The starting design was a 65-residue minibinder against the vWA-MoxR associated protein middle region 9 domain-containing protein from Microcystis.

Target sequence: MGDRKSKSKKPSDLNESDFLGIVMQLVIKVDNKGLSDIQKILVNGFRQDLTYDEIAEKNYLNSENLRKEANKKLFPLISKALTEAMKTPIKVQKTNFITLIEHWNAIDNKGISVENSFVKSKTKIDI

Starting design: MLTEEEVREIMEDFGKAYYKNQGEILKKAKEEGEDVEEVYNSYKRFFESAWKILQKQLEEAKKEN

Here is the predicted structure of the unmutated complex.
């Protein structure tokens, strides 16, 4: 039984903290700094299907600054990471962000795109 | 290690999600003023790459019977 309001927008079984962790795992592969605090707020807000105005209100931030941060920094960063992971040009925007991450996670989390279980164990220890 | 059944289930889910999500993603991209053609093409390229990966995994799973 799913959410009765936003059928087309809900990720499958991922909760907010799991989704953020997945995005962070993807990003660290192309930028060792990971996500900034503002970028984490954006990811969590997008996971909840919030508008920029709603994210801004909830977090006492400016909506236009959030939009600029997403478009100028967060989405290009995720685009770079997905392009590297999938070996094809991918441009992430607000409307395809959740779906692309869910699809990548389904492949990566089940070990399909990464055959080296040793690398996964080593990465777990290093973190 | 994924079994043949697990890989087929993932492939079926991806195929269904791809067709279901196309219309919704394009509609929202237009509403948000995003570059609709690029949003569509990125989603398509992702799916094609993912499908190739899944096809290889399916063939490997068949060999491990």
């Amino acid at each position: 039984m799913g959410d009765r309001k936003s059928k087309s927008k809900k990720p499958s079984d991922l909760n907010e903290s799991d989704f953020l962790g997945i995005v962070m795992q993807l990003v660290i592969k192309v930028d060792n700094k990971g996500l900034s605090d503002i970028q984490k707020i954006l990811v969590n807000g997008f996971r909840q299907d919030l508008t920029y105005d709603e994210i801004a209100e909830k977090n006492y931030l400016n909506s236009e600054n959030l939009r600029k941060e997403a478009n100028k920094k967060l989405f290009p960063l995720i685009s770079k990471a997905l392009t590297e992971a999938m070996k094809t040009p991918i441009k992430v925007q607000k409307t395809n962000f959740i779906t692309l991450i869910e699809h990548w996670n389904a492949i990566d989390n089940k070990g399909i795109s990464v055959e080296n279980s040793f690398v996964k164990s080593k990465t777990k220890i290093d973190i | 290690m994924l079994t043949e059944e697990e890989v087929r289930e993932i492939m079926e889910d991806f195929g269904k999600a791809y067709y279901k999500n196309q219309g919704e993603i394009l509609k929202k991209a237009k509403e948000e003023g995003e570059d609709v053609e690029e949003v569509y093409n990125s989603y398509k390229r992702f799916f094609e790459s993912a499908w190739k990966i899944l096809q290889k995994q399916l063939e490997e799973a068949k060999k491990e019977n």

Every structure and binding outcome here was predicted by computation, not measured.

The binder's two helices lay across helices and loops of the target. On helix 1, F14 rested against target H103, A106 and I107. In the connecting loop, E34 hydrogen-bonded to target T95 and the K94 backbone. On helix 2, F46 nestled among target M86, I90, L100, H103 and W104, while S42, R45 and S49 hydrogen-bonded to the target backbone. Each new design was made from the best so far, called the parent.

## Design 1

The short version for E24L, E34N and S49I: likely worse binding. The shorter N34 kept a hydrogen bond to target T95 but lost the K94 backbone. I49 reached target T88 and F118 but had no hydroxyl for the M86 backbone. Position 24 made no lasting contact either way, so the lost bonds were the likelier cause.

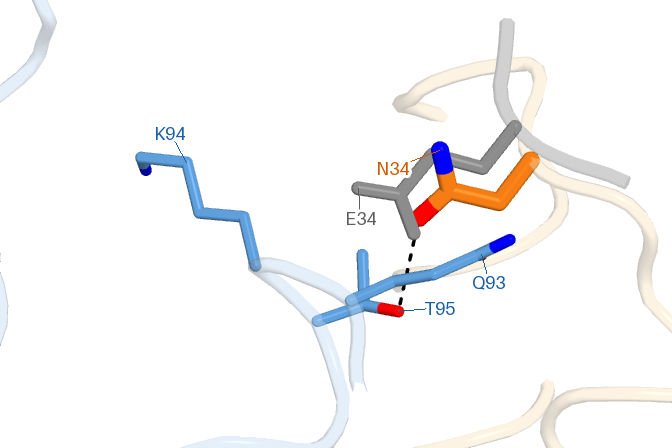
E34N beside target Q93, K94 and T95, with the old side chain gray, the new one orange and target residues blue. These views use one predicted model apiece and draw its polar contacts as dashes; some don't hold up in repeat predictions, and the text doesn't count them.

## Design 2

Next came Y18F, K28R and Q57A, with predicted binding stronger than the parent's. On helix 1, position 18 still had no stable partner, and R28 lay against target T95 as lysine had. On helix 2, A57 only grazed target I112, where glutamine had packed. The binder shifted, but these contacts did not explain the gain. This became the parent.

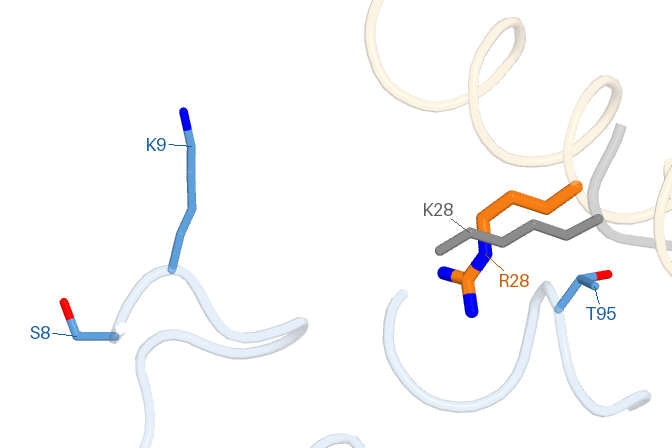
K28R with target S8, K9 and T95.

## Design 3

Bearing E38Y, S42Y and S49L, the binder was predicted to bind far less strongly, and it could not be placed reliably. In the parent, E38 had touched target K91, and the serines had bonded to the K91 and M86 backbones. Bulky replacements may have crowded this close approach of helix 2.

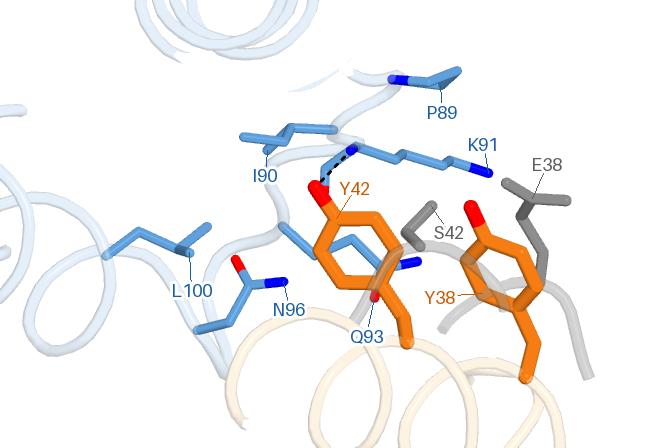
S42Y and E38Y near target P89, I90, K91 and Q93.

## Design 4

R28D, A29E, E34N and F46P, applied to the parent, yielded a far looser binder in the model, with no dependable placement. Proline removed the ring from the target's hydrophobic patch and could have distorted helix 2, although the other changes, all near target T95, may also have hurt.

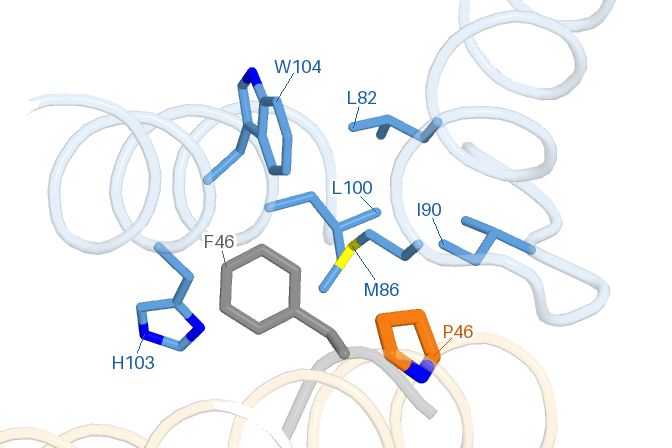
F46P among target M86, I90, L100, H103 and W104.

## Design 5

Once N21Y, I25H and L54V were introduced, the predicted interaction weakened. On helix 1, Y21 hydrogen-bonded to target T99 instead of H103, and H25 lost isoleucine's fit against N96 and T99. On helix 2, the smaller V54 scarcely reached target I112, and Y43 lost its hold on H103. Any of these losses could have mattered.

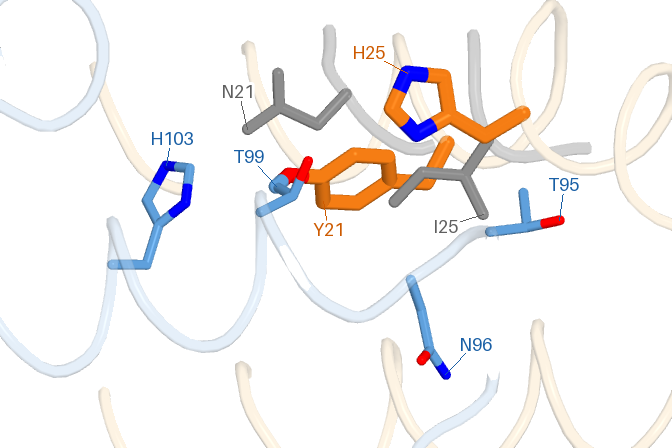
N21Y and I25H with target T95, N96, T99 and H103.

## Design 6

With E34L and F46T, the binder's predicted hold loosened greatly, and its position became uncertain. Leucine's side chain could not replace glutamate's hydrogen bonds to the target loop, and threonine was probably too small and polar for the patch F46 had covered.

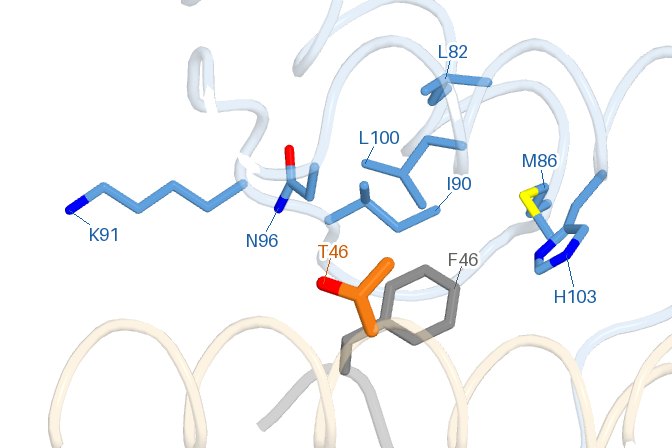
F46T among target M86, I90, L100 and H103.

## Design 7

The short version for I10W, N21L and E34H: likely much worse binding. In the parent, I10 had touched target K110, N21 had bonded to H103, and E34 to K94 and T95. No trustworthy complex emerged, so the cost of added bulk or lost polar contacts remained a guess.

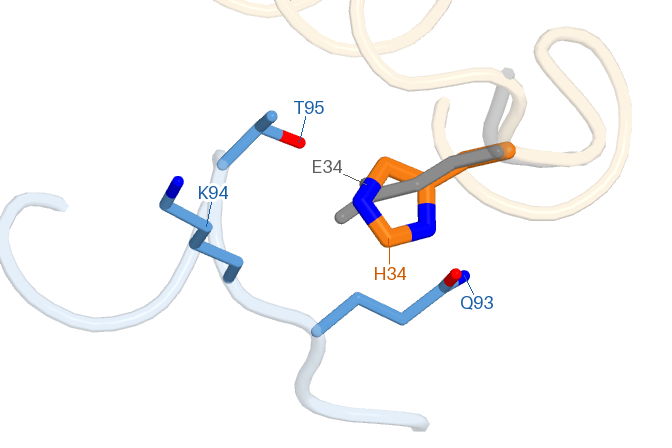
E34H, laid onto the parent's pose, beside target Q93, K94 and T95.

## Design 8

For the E34N and V39S design, computed binding was weaker than the parent's. On helix 2, S39 exchanged valine's packing against target Q93 and N96 for hydrogen bonds to Q93 and T95. N34 only brushed T95, and binder Y43 left target L100. The new bonds apparently did not repay those losses.

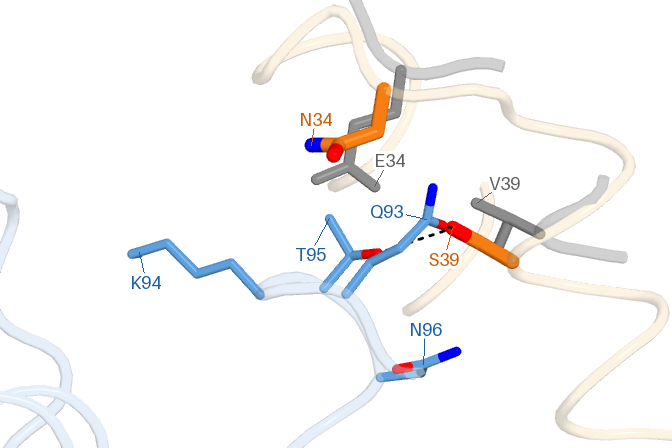
V39S and E34N with target Q93, K94, T95 and N96.

## Design 9

Bearing R28L and S42Y, the binder was expected to bind far less strongly. L28 still touched target T95. Y42 added contact with target P89 but lost serine's bond to the K91 backbone, and binder E34 lost its bond to K94. The large ring probably fitted poorly so near the target backbone, though it was never tested alone.

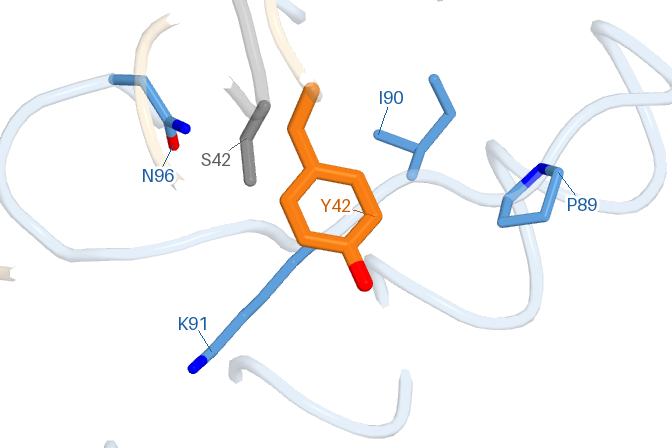
S42Y against target P89, I90 and K91.

## Design 10

A17L, I25N and E34Q yielded a binder predicted to be looser. On helix 1, L17 met target H103 more fully, and N25 hydrogen-bonded to T99 and the T95 backbone. Q34, however, lost glutamate's hydrogen bonds despite its similar length, hinting that the carboxylate itself mattered.

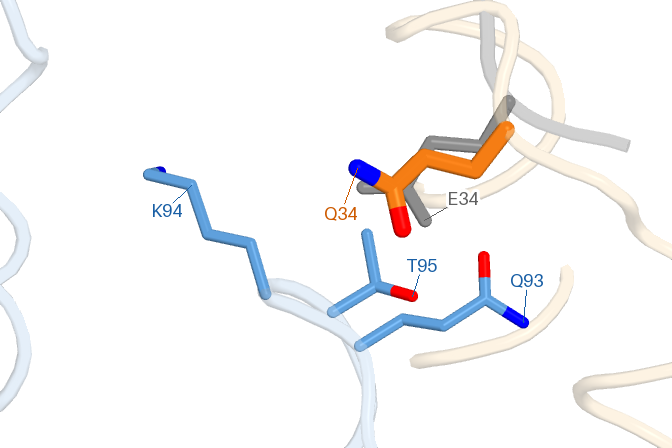
E34Q beside target Q93, K94 and T95.

## Design 11

Once F14A, V39H and F46I were introduced, the modelled interaction weakened sharply, leaving no reliable arrangement. Both phenylalanines had rested against target H103 and nearby hydrophobic residues, so removing them plausibly hollowed out the interface. Histidine may also have crowded valine's place beside target Q93 and N96.

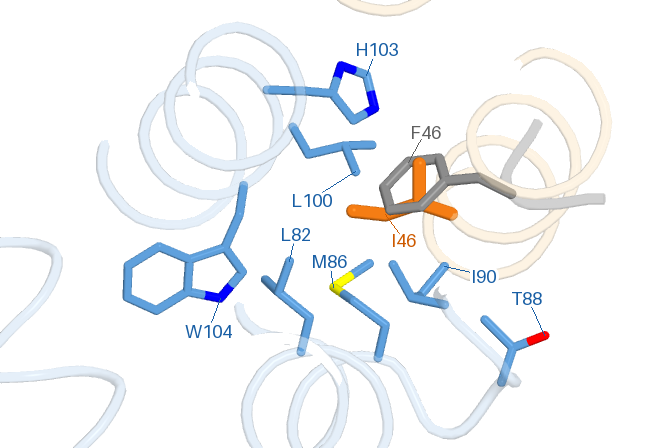
F46I among target M86, I90, L100, H103 and W104.

## Design 12

With I10F, N21A and I53L, the predicted hold tightened. On helix 1, where isoleucine had met only target K110, F10 also covered A106 and I107. On helix 2, L53 settled against target S113 and V114, whereas isoleucine had merely skimmed M86 and I112. The added packing seemingly outweighed losing the bond from N21 to target H103. This became the parent.

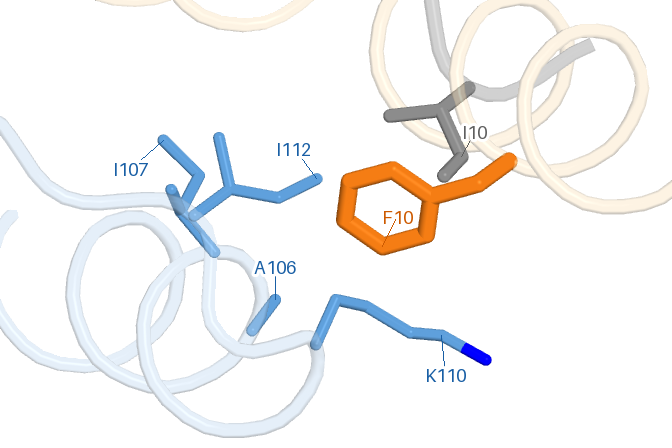
I10F against target A106, I107, K110 and I112.

## Design 13

The short version for F10I, R28K, S49A and L53I: likely much worse binding. I10 gave up target A106 and I107, and K28 lacked the salt bridge that the parent's arginine made with target D49. A49 kept its packing but lost the bond to the target M86 backbone. I53 retained its neighbors, making the other changes the likelier culprits.

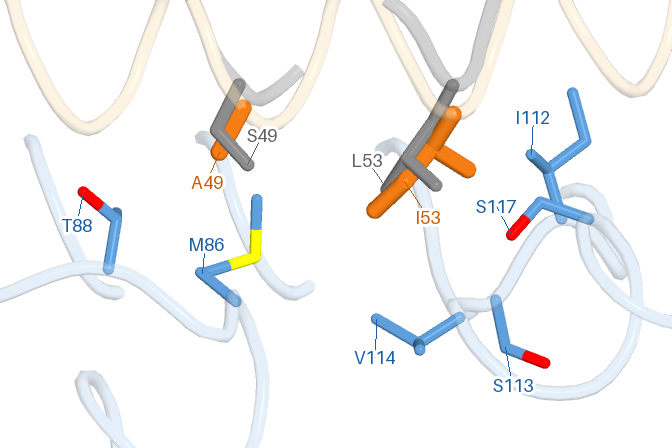
L53I and S49A with target M86, T88, S113 and V114.

## Design 14

The design carrying L2I, E38Q, L53S and A57L had weaker predicted binding than the parent. The small, polar S53 lost target S113 and V114, and near the binder's N-terminus I2 left target K110. L57 stayed on target I112, and a new hydrogen bond from Q38 to target K91 apparently could not compensate.

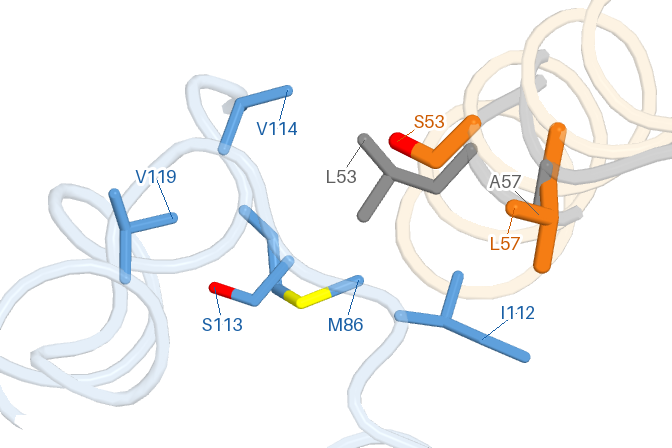
L53S and A57L near target I112, S113 and V114.

## Design 15

Bearing K20E, I25T, K44R and L54M, the binder was predicted to bind more strongly. T25 sat against target T95 and N96 rather than N96 and T99, while binder Y43 gained a hydrogen bond to T99, perhaps because threonine left room. M54 kept target I112, E20 only grazed target S8, and R44 had no lasting partner. All were carried forward, with no single change clearly responsible.

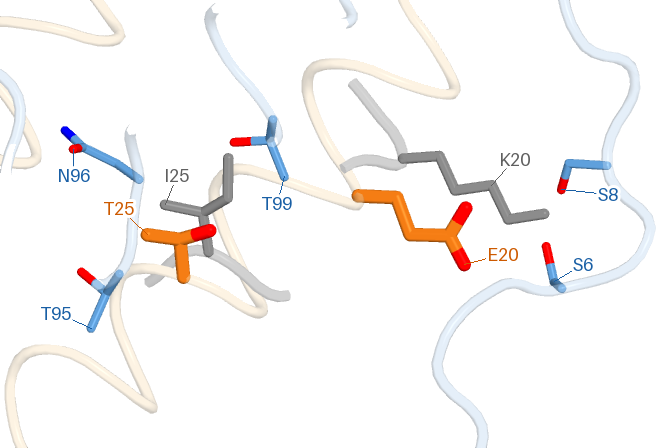
I25T and K20E with target S8, T95, N96 and T99.

## Design 16

A17S and E64N, applied to that parent, yielded a binder predicted to be tighter. On helix 1, serine turned alanine's glancing contact with target H103 into a hydrogen bond, and the backbone of binder F18 also bonded to H103. Position 64, at the end of helix 2, remained unengaged, so S17 was the likelier contributor. Both changes were kept.

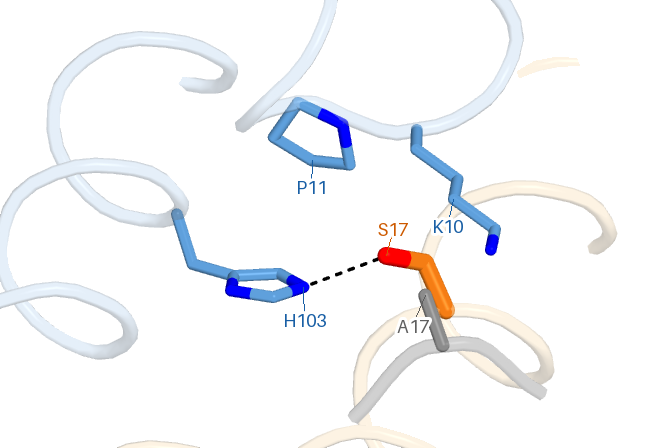
A17S beside target K10, P11 and H103.

## The final design

Design 16 was the best overall, with a confidently modelled interface and far better predicted binding than the start. It carried I10F, A17S, Y18F, K20E, N21A, I25T, K28R, K44R, I53L, L54M, Q57A and E64N.

Final sequence: MLTEEEVREFMEDFGKSFYEAQGETLKRAKEEGEDVEEVYNSYRRFFESAWKLMQKALEEAKKNN

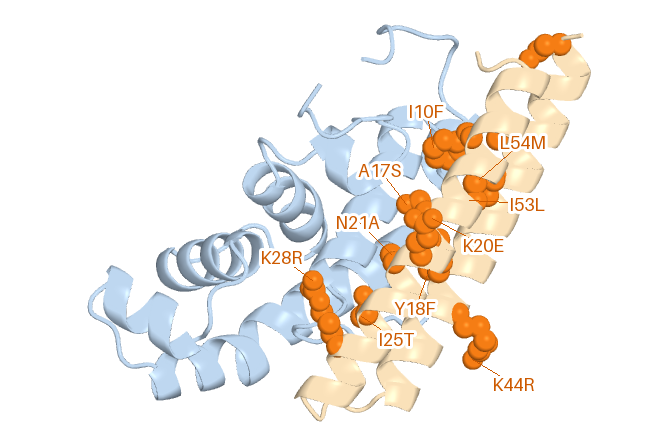
The final complex, with the target pale blue, the binder pale orange and side chains that differ from the start as orange spheres.

Because changes always came in groups, the preferences at single positions were inferences. The predictions favored aromatic rings at binder positions 10, 14, 18 and 46 along the target surface from L100 to K110, with F46 also reaching M86 and I90. Hydrophobic L53 and M54 suited target V114 and I112.

Around that core, the predictions favored well-placed polar groups: glutamate at binder position 34 for target K94 and T95, serines at 42 and 49 for the target backbone, serine at 17 for H103, and tyrosine at 43 for T99, accompanied by threonine at 25. They disfavored every design that replaced E34, F46 or S49, put tyrosine at 42, or made position 53 small and polar.